User: The target is an Acinetobacter surface-adhesin protein E-like domain-containing protein.

Target sequence: MKKLLLILMSIIAIQSVYAENFKTMLRNNGITFQIDLDSIKKQGQYHHVVVAQKFNNTKTEGALKYNELRSDFILDCASNREYISRLSRYQNGTMVWEMANPESFKLEKNDSGMIEYICENEIKS

Starting nanobody, numbered sequentially along the chain: QVQLVESGGGLVQAGGSLRLSCAASGSNIDLDGVGWYRQAPGKQRELVAAILVFGRKAYADSVKGRFTLSRDNAKNTVYLQMNSLKPEDTAVYYCNVLPAPGYWGQGTQVTVSS

Predicted complex (target, then binder):
């Protein structure tokens, strides 16, 4: 069943944030790597994006059951640096755990190509 | 399960051409977000060409005009056509998705002799 999340911080913008549109990038070793294309938001030189890892099998940690991890990234498109602003775990599309700002806010250099891919930057060596 | 497999490397004289293949096996995937990286001995792996989030093809300045991406959706394959090769292009070439996870194939060696 497709989950719709409706949260209003302003009347319309919060609705668009929760309209999920996952694009599969790679499936490997029972893990499906996805990017939520509708999570991409631009705020000046900074972009937000949600990346997901979906597992074929549910994982259990104590009472917590989940089959999906999500990472909210803040991307500095100008400096090729990134920060994970939220980690969350999902079971069948329902959030079951989250941690905001899992580390001190500090933009780190990134070599994965996410900045080029999401920001549509020119490739620099 | 999907894997990306590089092929098409080899030894070529400067000024020559090679075409690398990045074949996806397994389930159908969208080839947007496939990129080519290279790693020369003693150097960091660098991105040189990629299909970006909305389908635009991007190239590093060092290869722009000489390297061309193309794709064949029926074969689940992205190609890197490398023309006017220089000794500086000598490296192991890898393909991966963007953002690249911690998984890398064996790559394909390209050696350009002067």

Model: Every structure and binding change discussed here is a computational prediction, not an observation.

User: Would the A100→S design be preferred over the starting parent for engaging the target?

Model: No, the parent is predicted to bind far better. In CDR3, A100 rests against target S112, their backbones hydrogen-bonded. Serine could keep that bond, so its hydroxyl may be the difficulty, but the design has no reliable pose to inspect.

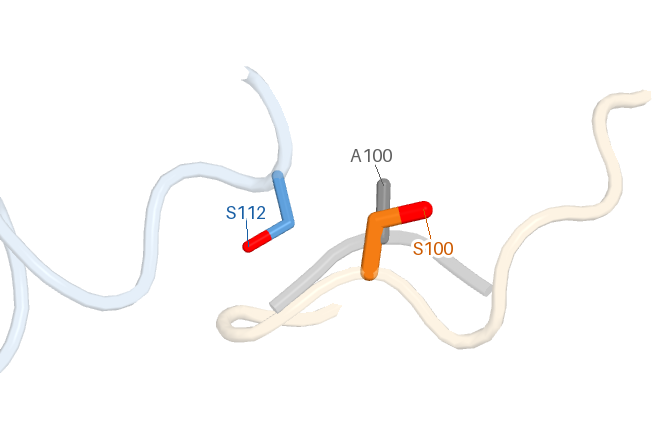
A100→S beside target S112, with the old side chain gray, the new one orange and target residues blue. Dashes in these pictures mark polar contacts in a single prediction; the description keeps to bonds found in a majority of the models.

User: I'm curious whether V97→Y leaves the target bound more firmly.

Model: No, much less firmly in the prediction. V97 in CDR3 nestles against target M25 and L26. With no dependable pose for this design, I can only infer that tyrosine fits poorly in the current arrangement.

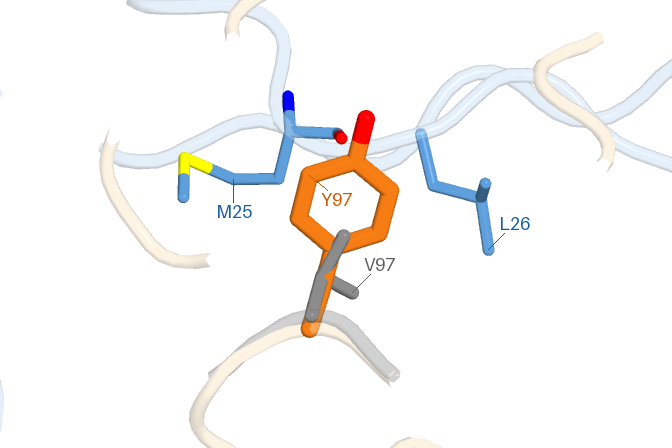
V97→Y overlaid on the parent's pose, near target M25 and L26.

User: Might Y59→I be expected to bind more poorly?

Model: Yes, poorer binding is expected. Y59 in CDR2 only grazes target E122 and I123, so its contacts don't explain the loss.

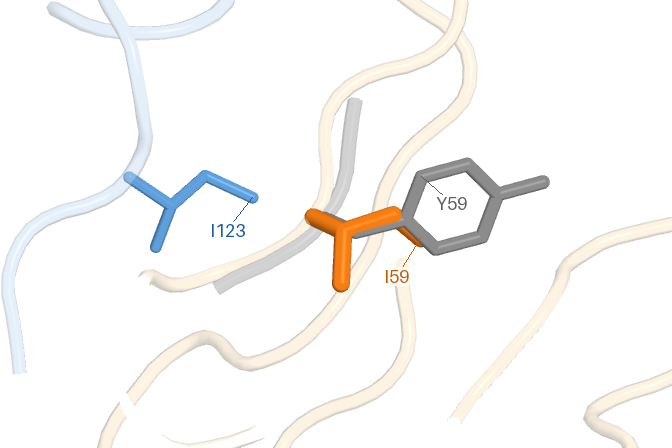
Y59→I beside target I123.

User: Would R56→M with A58→G bind less well than the parent?

Model: Yes, far less well, by prediction. In CDR2, R56 forms a salt bridge with target E122 and hydrogen-bonds to the E120 backbone, while A58 meets target I123. Methionine lacks the charge and glycine the methyl group; either could matter.

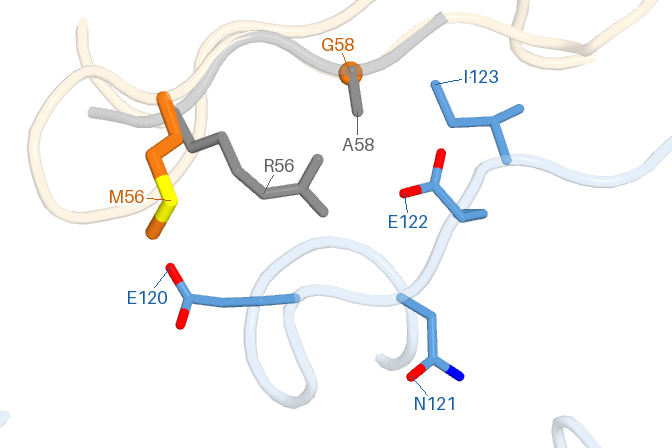
R56→M and A58→G overlaid near target E120, E122 and I123.

User: Would L98→F be preferred over the parent?

Model: No, the parent should bind far better. L98 in CDR3 lies against target G113 and Y117. A rigid aromatic ring may fit this helical surface less easily than leucine.

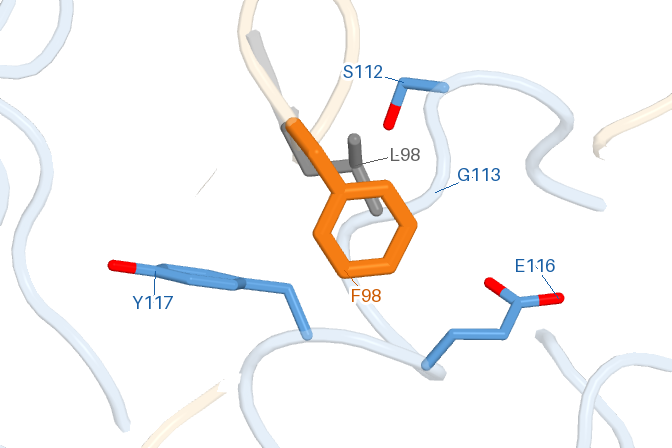
L98→F overlaid near target G113 and Y117.

User: Does L52→F with Y59→I hold the target more firmly?

Model: No, much less firmly, as modelled. L52 in CDR2 contacts target E120, where phenylalanine would bring bulk without a polar partner. Y59→I is already unfavorable alone, so the ring's share is uncertain.

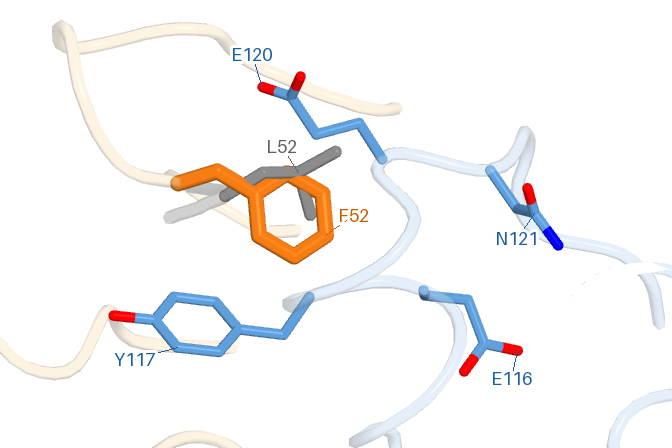
L52→F overlaid near target E116 and E120.

User: Might I51→T with P99→A bind more poorly?

Model: Yes, much poorer binding is expected. I51 in CDR2 just brushes target Y117, whereas P99 in CDR3 sits against target I35 and M114. Alanine could reduce that hydrophobic contact and loosen the loop, though neither substitution is isolated.

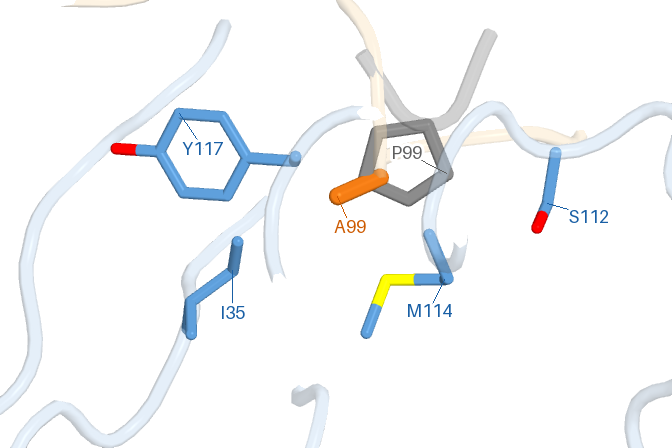
P99→A beside target I35 and M114.

User: Would Y59→W bind less well than the parent?

Model: Yes, it is predicted to bind far less well. Y59's marginal contact with target E122 and I123 offers little explanation. Since both smaller and larger replacements lose, tyrosine may support the nanobody's own local shape.

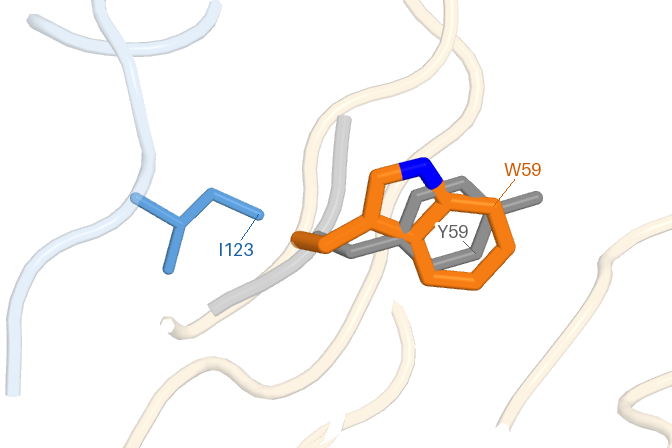
Y59→W overlaid near target I123.

User: Would I29→K be preferred for engaging the target?

Model: No, the parent's computed binding is better. I29 in CDR1 lies at the fringe of target M25 and R27. A positive charge near that methionine and arginine may be unwelcome, but such faint contacts are weak evidence.

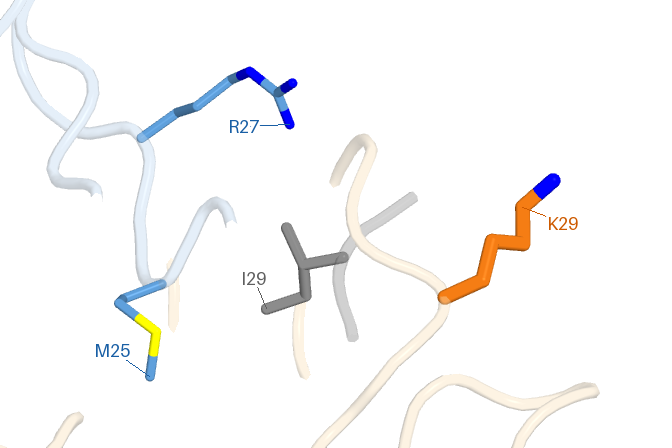
I29→K overlaid near target M25 and R27.

User: I'd like to know whether L52→F with V53→D gives a firmer hold.

Model: No, a much weaker one is predicted. Both CDR2 residues touch target E120, and V53 also lies against target Y117, sharing a backbone hydrogen bond with it. Aspartate could repel E120, although phenylalanine may also contribute.

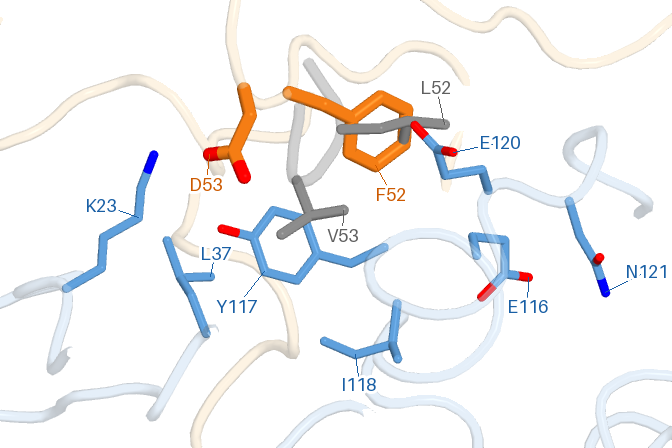
L52→F and V53→D overlaid near target Y117 and E120.

User: Might G33→V with A100→Q bind more poorly?

Model: Yes, far poorer binding is expected. G33 in CDR1 skims target M25 and Y117, and A100 sits close against target S112. Both substitutions enlarge small residues, so crowding at either site is plausible.

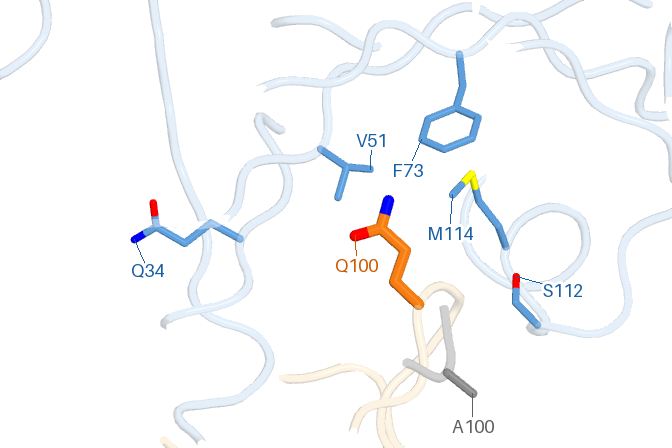
A100→Q overlaid near target S112 and M114.

User: Would R56→Y bind less well?

Model: Yes, much less well in the prediction. Tyrosine cannot reproduce arginine's salt bridge to target E122 and may miss the E120 backbone. Like the earlier design containing R56→M, this suggests that the acidic loop favors a positive hydrogen-bond donor.

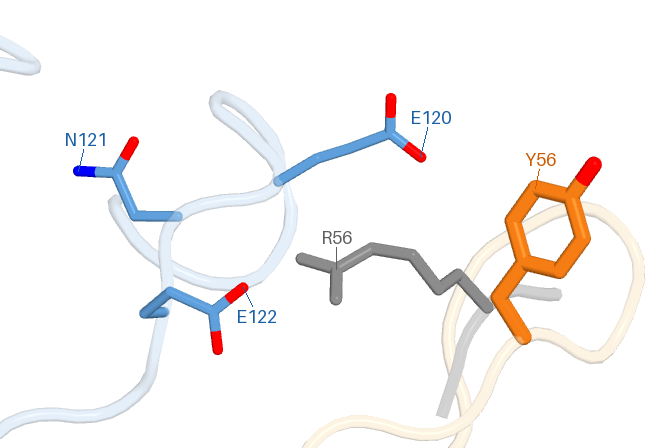
R56→Y overlaid near target E120, N121 and E122.

User: Would V53→S be preferred over the parent?

Model: No, the parent should bind far better. Serine could retain the backbone bond to target Y117 but offers less nonpolar surface to Y117 and E120. A need for hydrophobic contact would also fit the design containing V53→D.

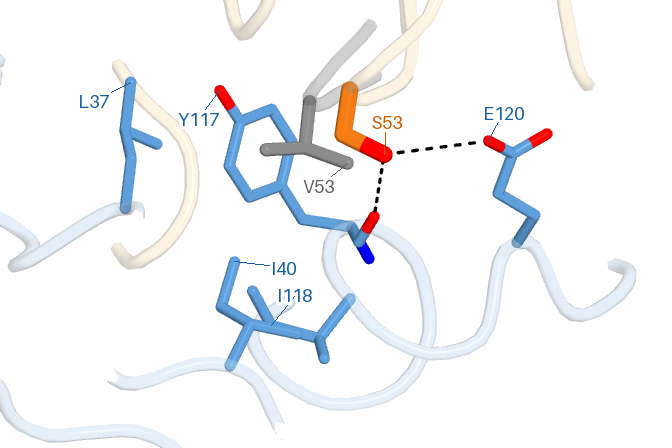
V53→S beside target Y117, I118 and E120.

User: Does P101→A leave the target bound more firmly?

Model: No, far less firmly, as computed. P101 in CDR3 leans on target F33. Proline rings pair well with aromatic faces and stiffen loops, and alanine may sacrifice both benefits.

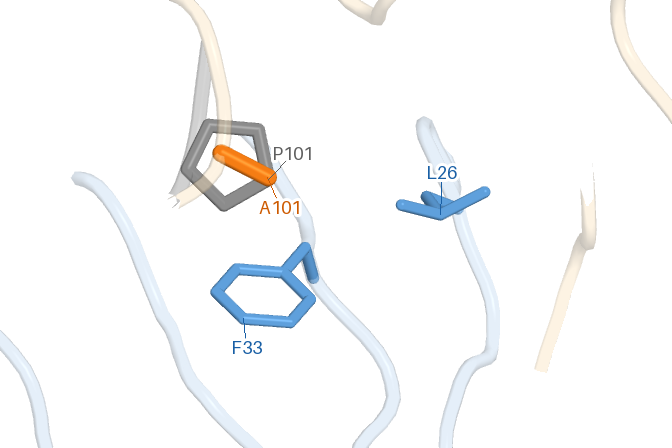
P101→A overlaid near target L26 and F33.

User: Might D30→E bind more poorly?

Model: Yes, poorer binding is expected. D30 in CDR1 forms a salt bridge with target K23. Glutamate preserves the charge, so its extra length presumably suits the site less well.

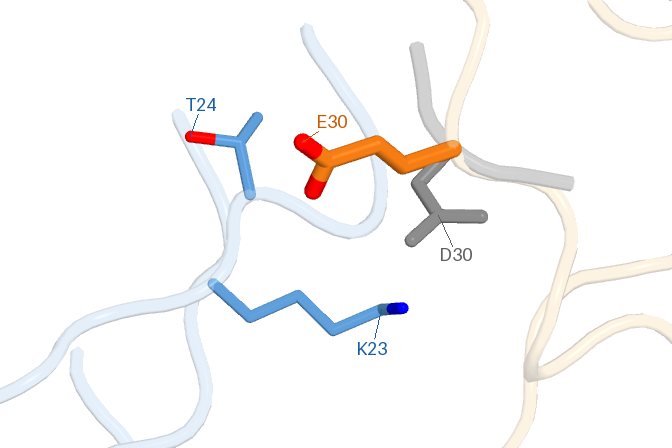
D30→E beside target K23 and T24.

User: Would N28→A with L98→F bind less well?

Model: Yes, far less well, by prediction. The nanobody's N28, in CDR1, scarcely reaches target R27. L98→F, facing target G113 and Y117, causes a large loss alone and could account for this one.

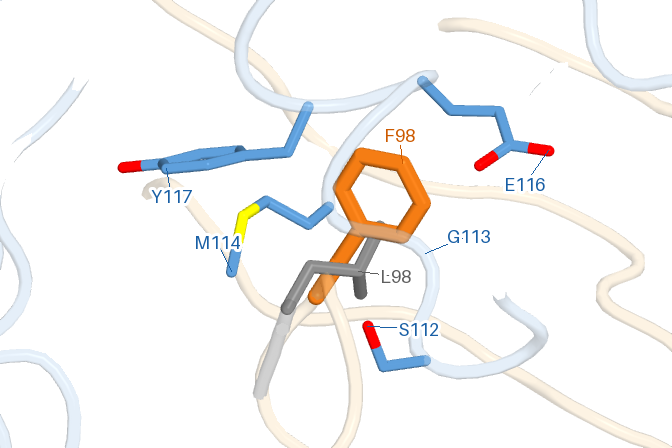
L98→F overlaid near target G113, E116 and Y117.

User: Would L52→K with V97→Y be preferred over the parent?

Model: Yes, it is predicted to bind better and becomes the new parent. Where L52 rests against target E120, K52 contacts target E116 and hydrogen-bonds to the backbones of E116, C119 and N121. Lysine's ammonium group suits the exposed carbonyls at a helix end. Y97 keeps valine's contact with target M25, but not L26.

Elsewhere, Y59 gains a backbone hydrogen bond to target E122, P99 meets target Y117, and A100 meets target F33. Framework Q1 stops resting on target N28, and V2 releases target R27. Because V97→Y alone is strongly unfavorable, lysine probably enables an arrangement that accommodates the ring, though its effect without tyrosine is unknown.

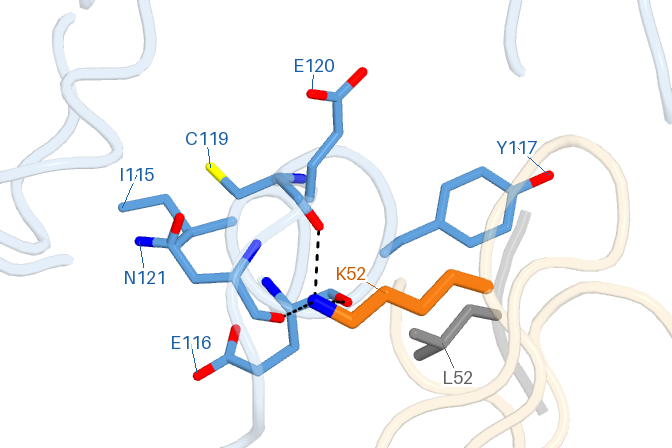
L52→K beside target E116, C119, E120 and N121.

User: I'm curious whether adding N28→I holds the target more firmly than this parent does.

Model: Yes, more firmly in the prediction, so it is carried forward too. The parent's N28 has no stable target contact, and I28 only brushes target M25 and L26. The gains are next door: nanobody S27 and I29 form backbone hydrogen bonds with target R27 and M25 respectively, and I29 contacts target T24. Y59's bond to target E122 disappears. Isoleucine favors extended backbones, so it may help CDR1 pair with the target strand.

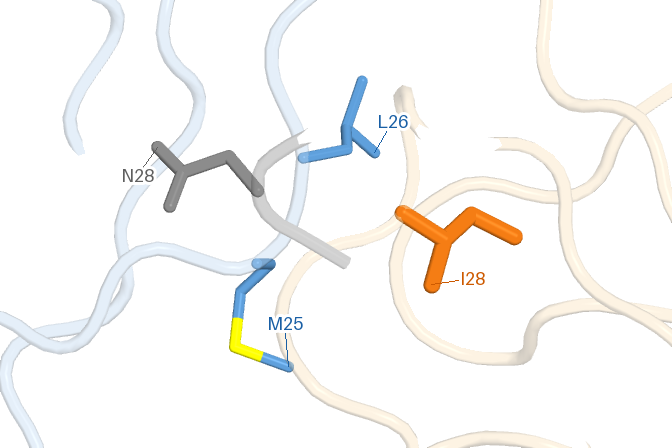
N28→I near target M25 and L26, with the previous binder overlaid on the new pose.

User: Might D32→N with P101→D bind more poorly than the updated parent?

Model: Yes, much poorer binding is expected, so neither is kept. In this parent, D32 in CDR1 lightly touches target M25 and Y117, while P101 rests on target S112. The design has no trustworthy pose. Losing proline's rigidity would fit P101→A as well, but either charge change could contribute.

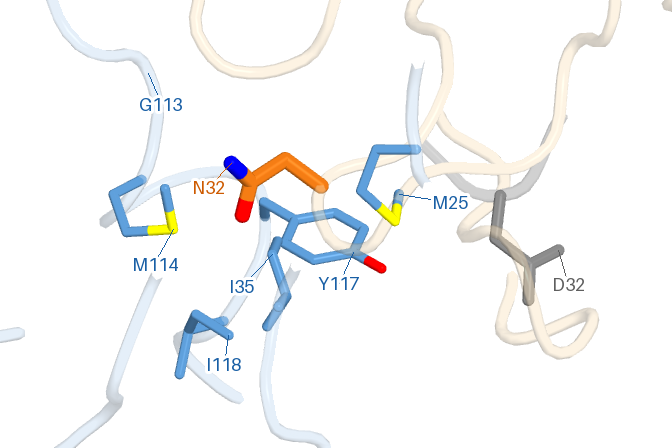
D32→N overlaid near target M25 and Y117.

User: Which design is best overall?

Model: The one carrying N28→I, L52→K and V97→Y. It is predicted to bind far better than the start, with a confidently modelled interface.

Final sequence: QVQLVESGGGLVQAGGSLRLSCAASGSIIDLDGVGWYRQAPGKQRELVAAIKVFGRKAYADSVKGRFTLSRDNAKNTVYLQMNSLKPEDTAVYYCNYLPAPGYWGQGTQVTVSS

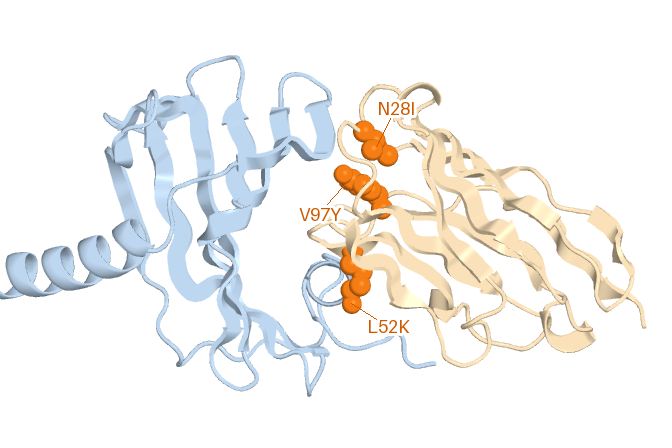
The final complex, with the target pale blue, the binder pale orange and the substituted side chains as orange spheres.

User: What does this target want from a binder?

Model: The predictions favor a binder that grips both a strand and a helix with its adjoining loop. Along the target's K23–R27 strand, they favor backbone pairing through nanobody S27, I29 and D30, apparently helped by isoleucine at 28. The short acidic D30 pairs with target K23. Y97 covers target M25 and L26 and hydrogen-bonds to the M25 backbone, but appears in favored designs only alongside K52.

At the target's helix end and acidic loop, they favor positive side chains: K52 and R56 donate hydrogen bonds to the backbone, and framework K64 pairs with target E122. Compact nonpolar residues supply the packing, with V53, L98 and P99 around target Y117, L47 and A58 against target I123, and P101 on target S112. Aromatic F54 covers target L37 and I40.

The predictions argue against lysine at nanobody position 29, a longer acid at 30, polar residues at 53, losing the charge at 56, phenylalanine at 98, and the replacements tried for Y59, A100 and P101.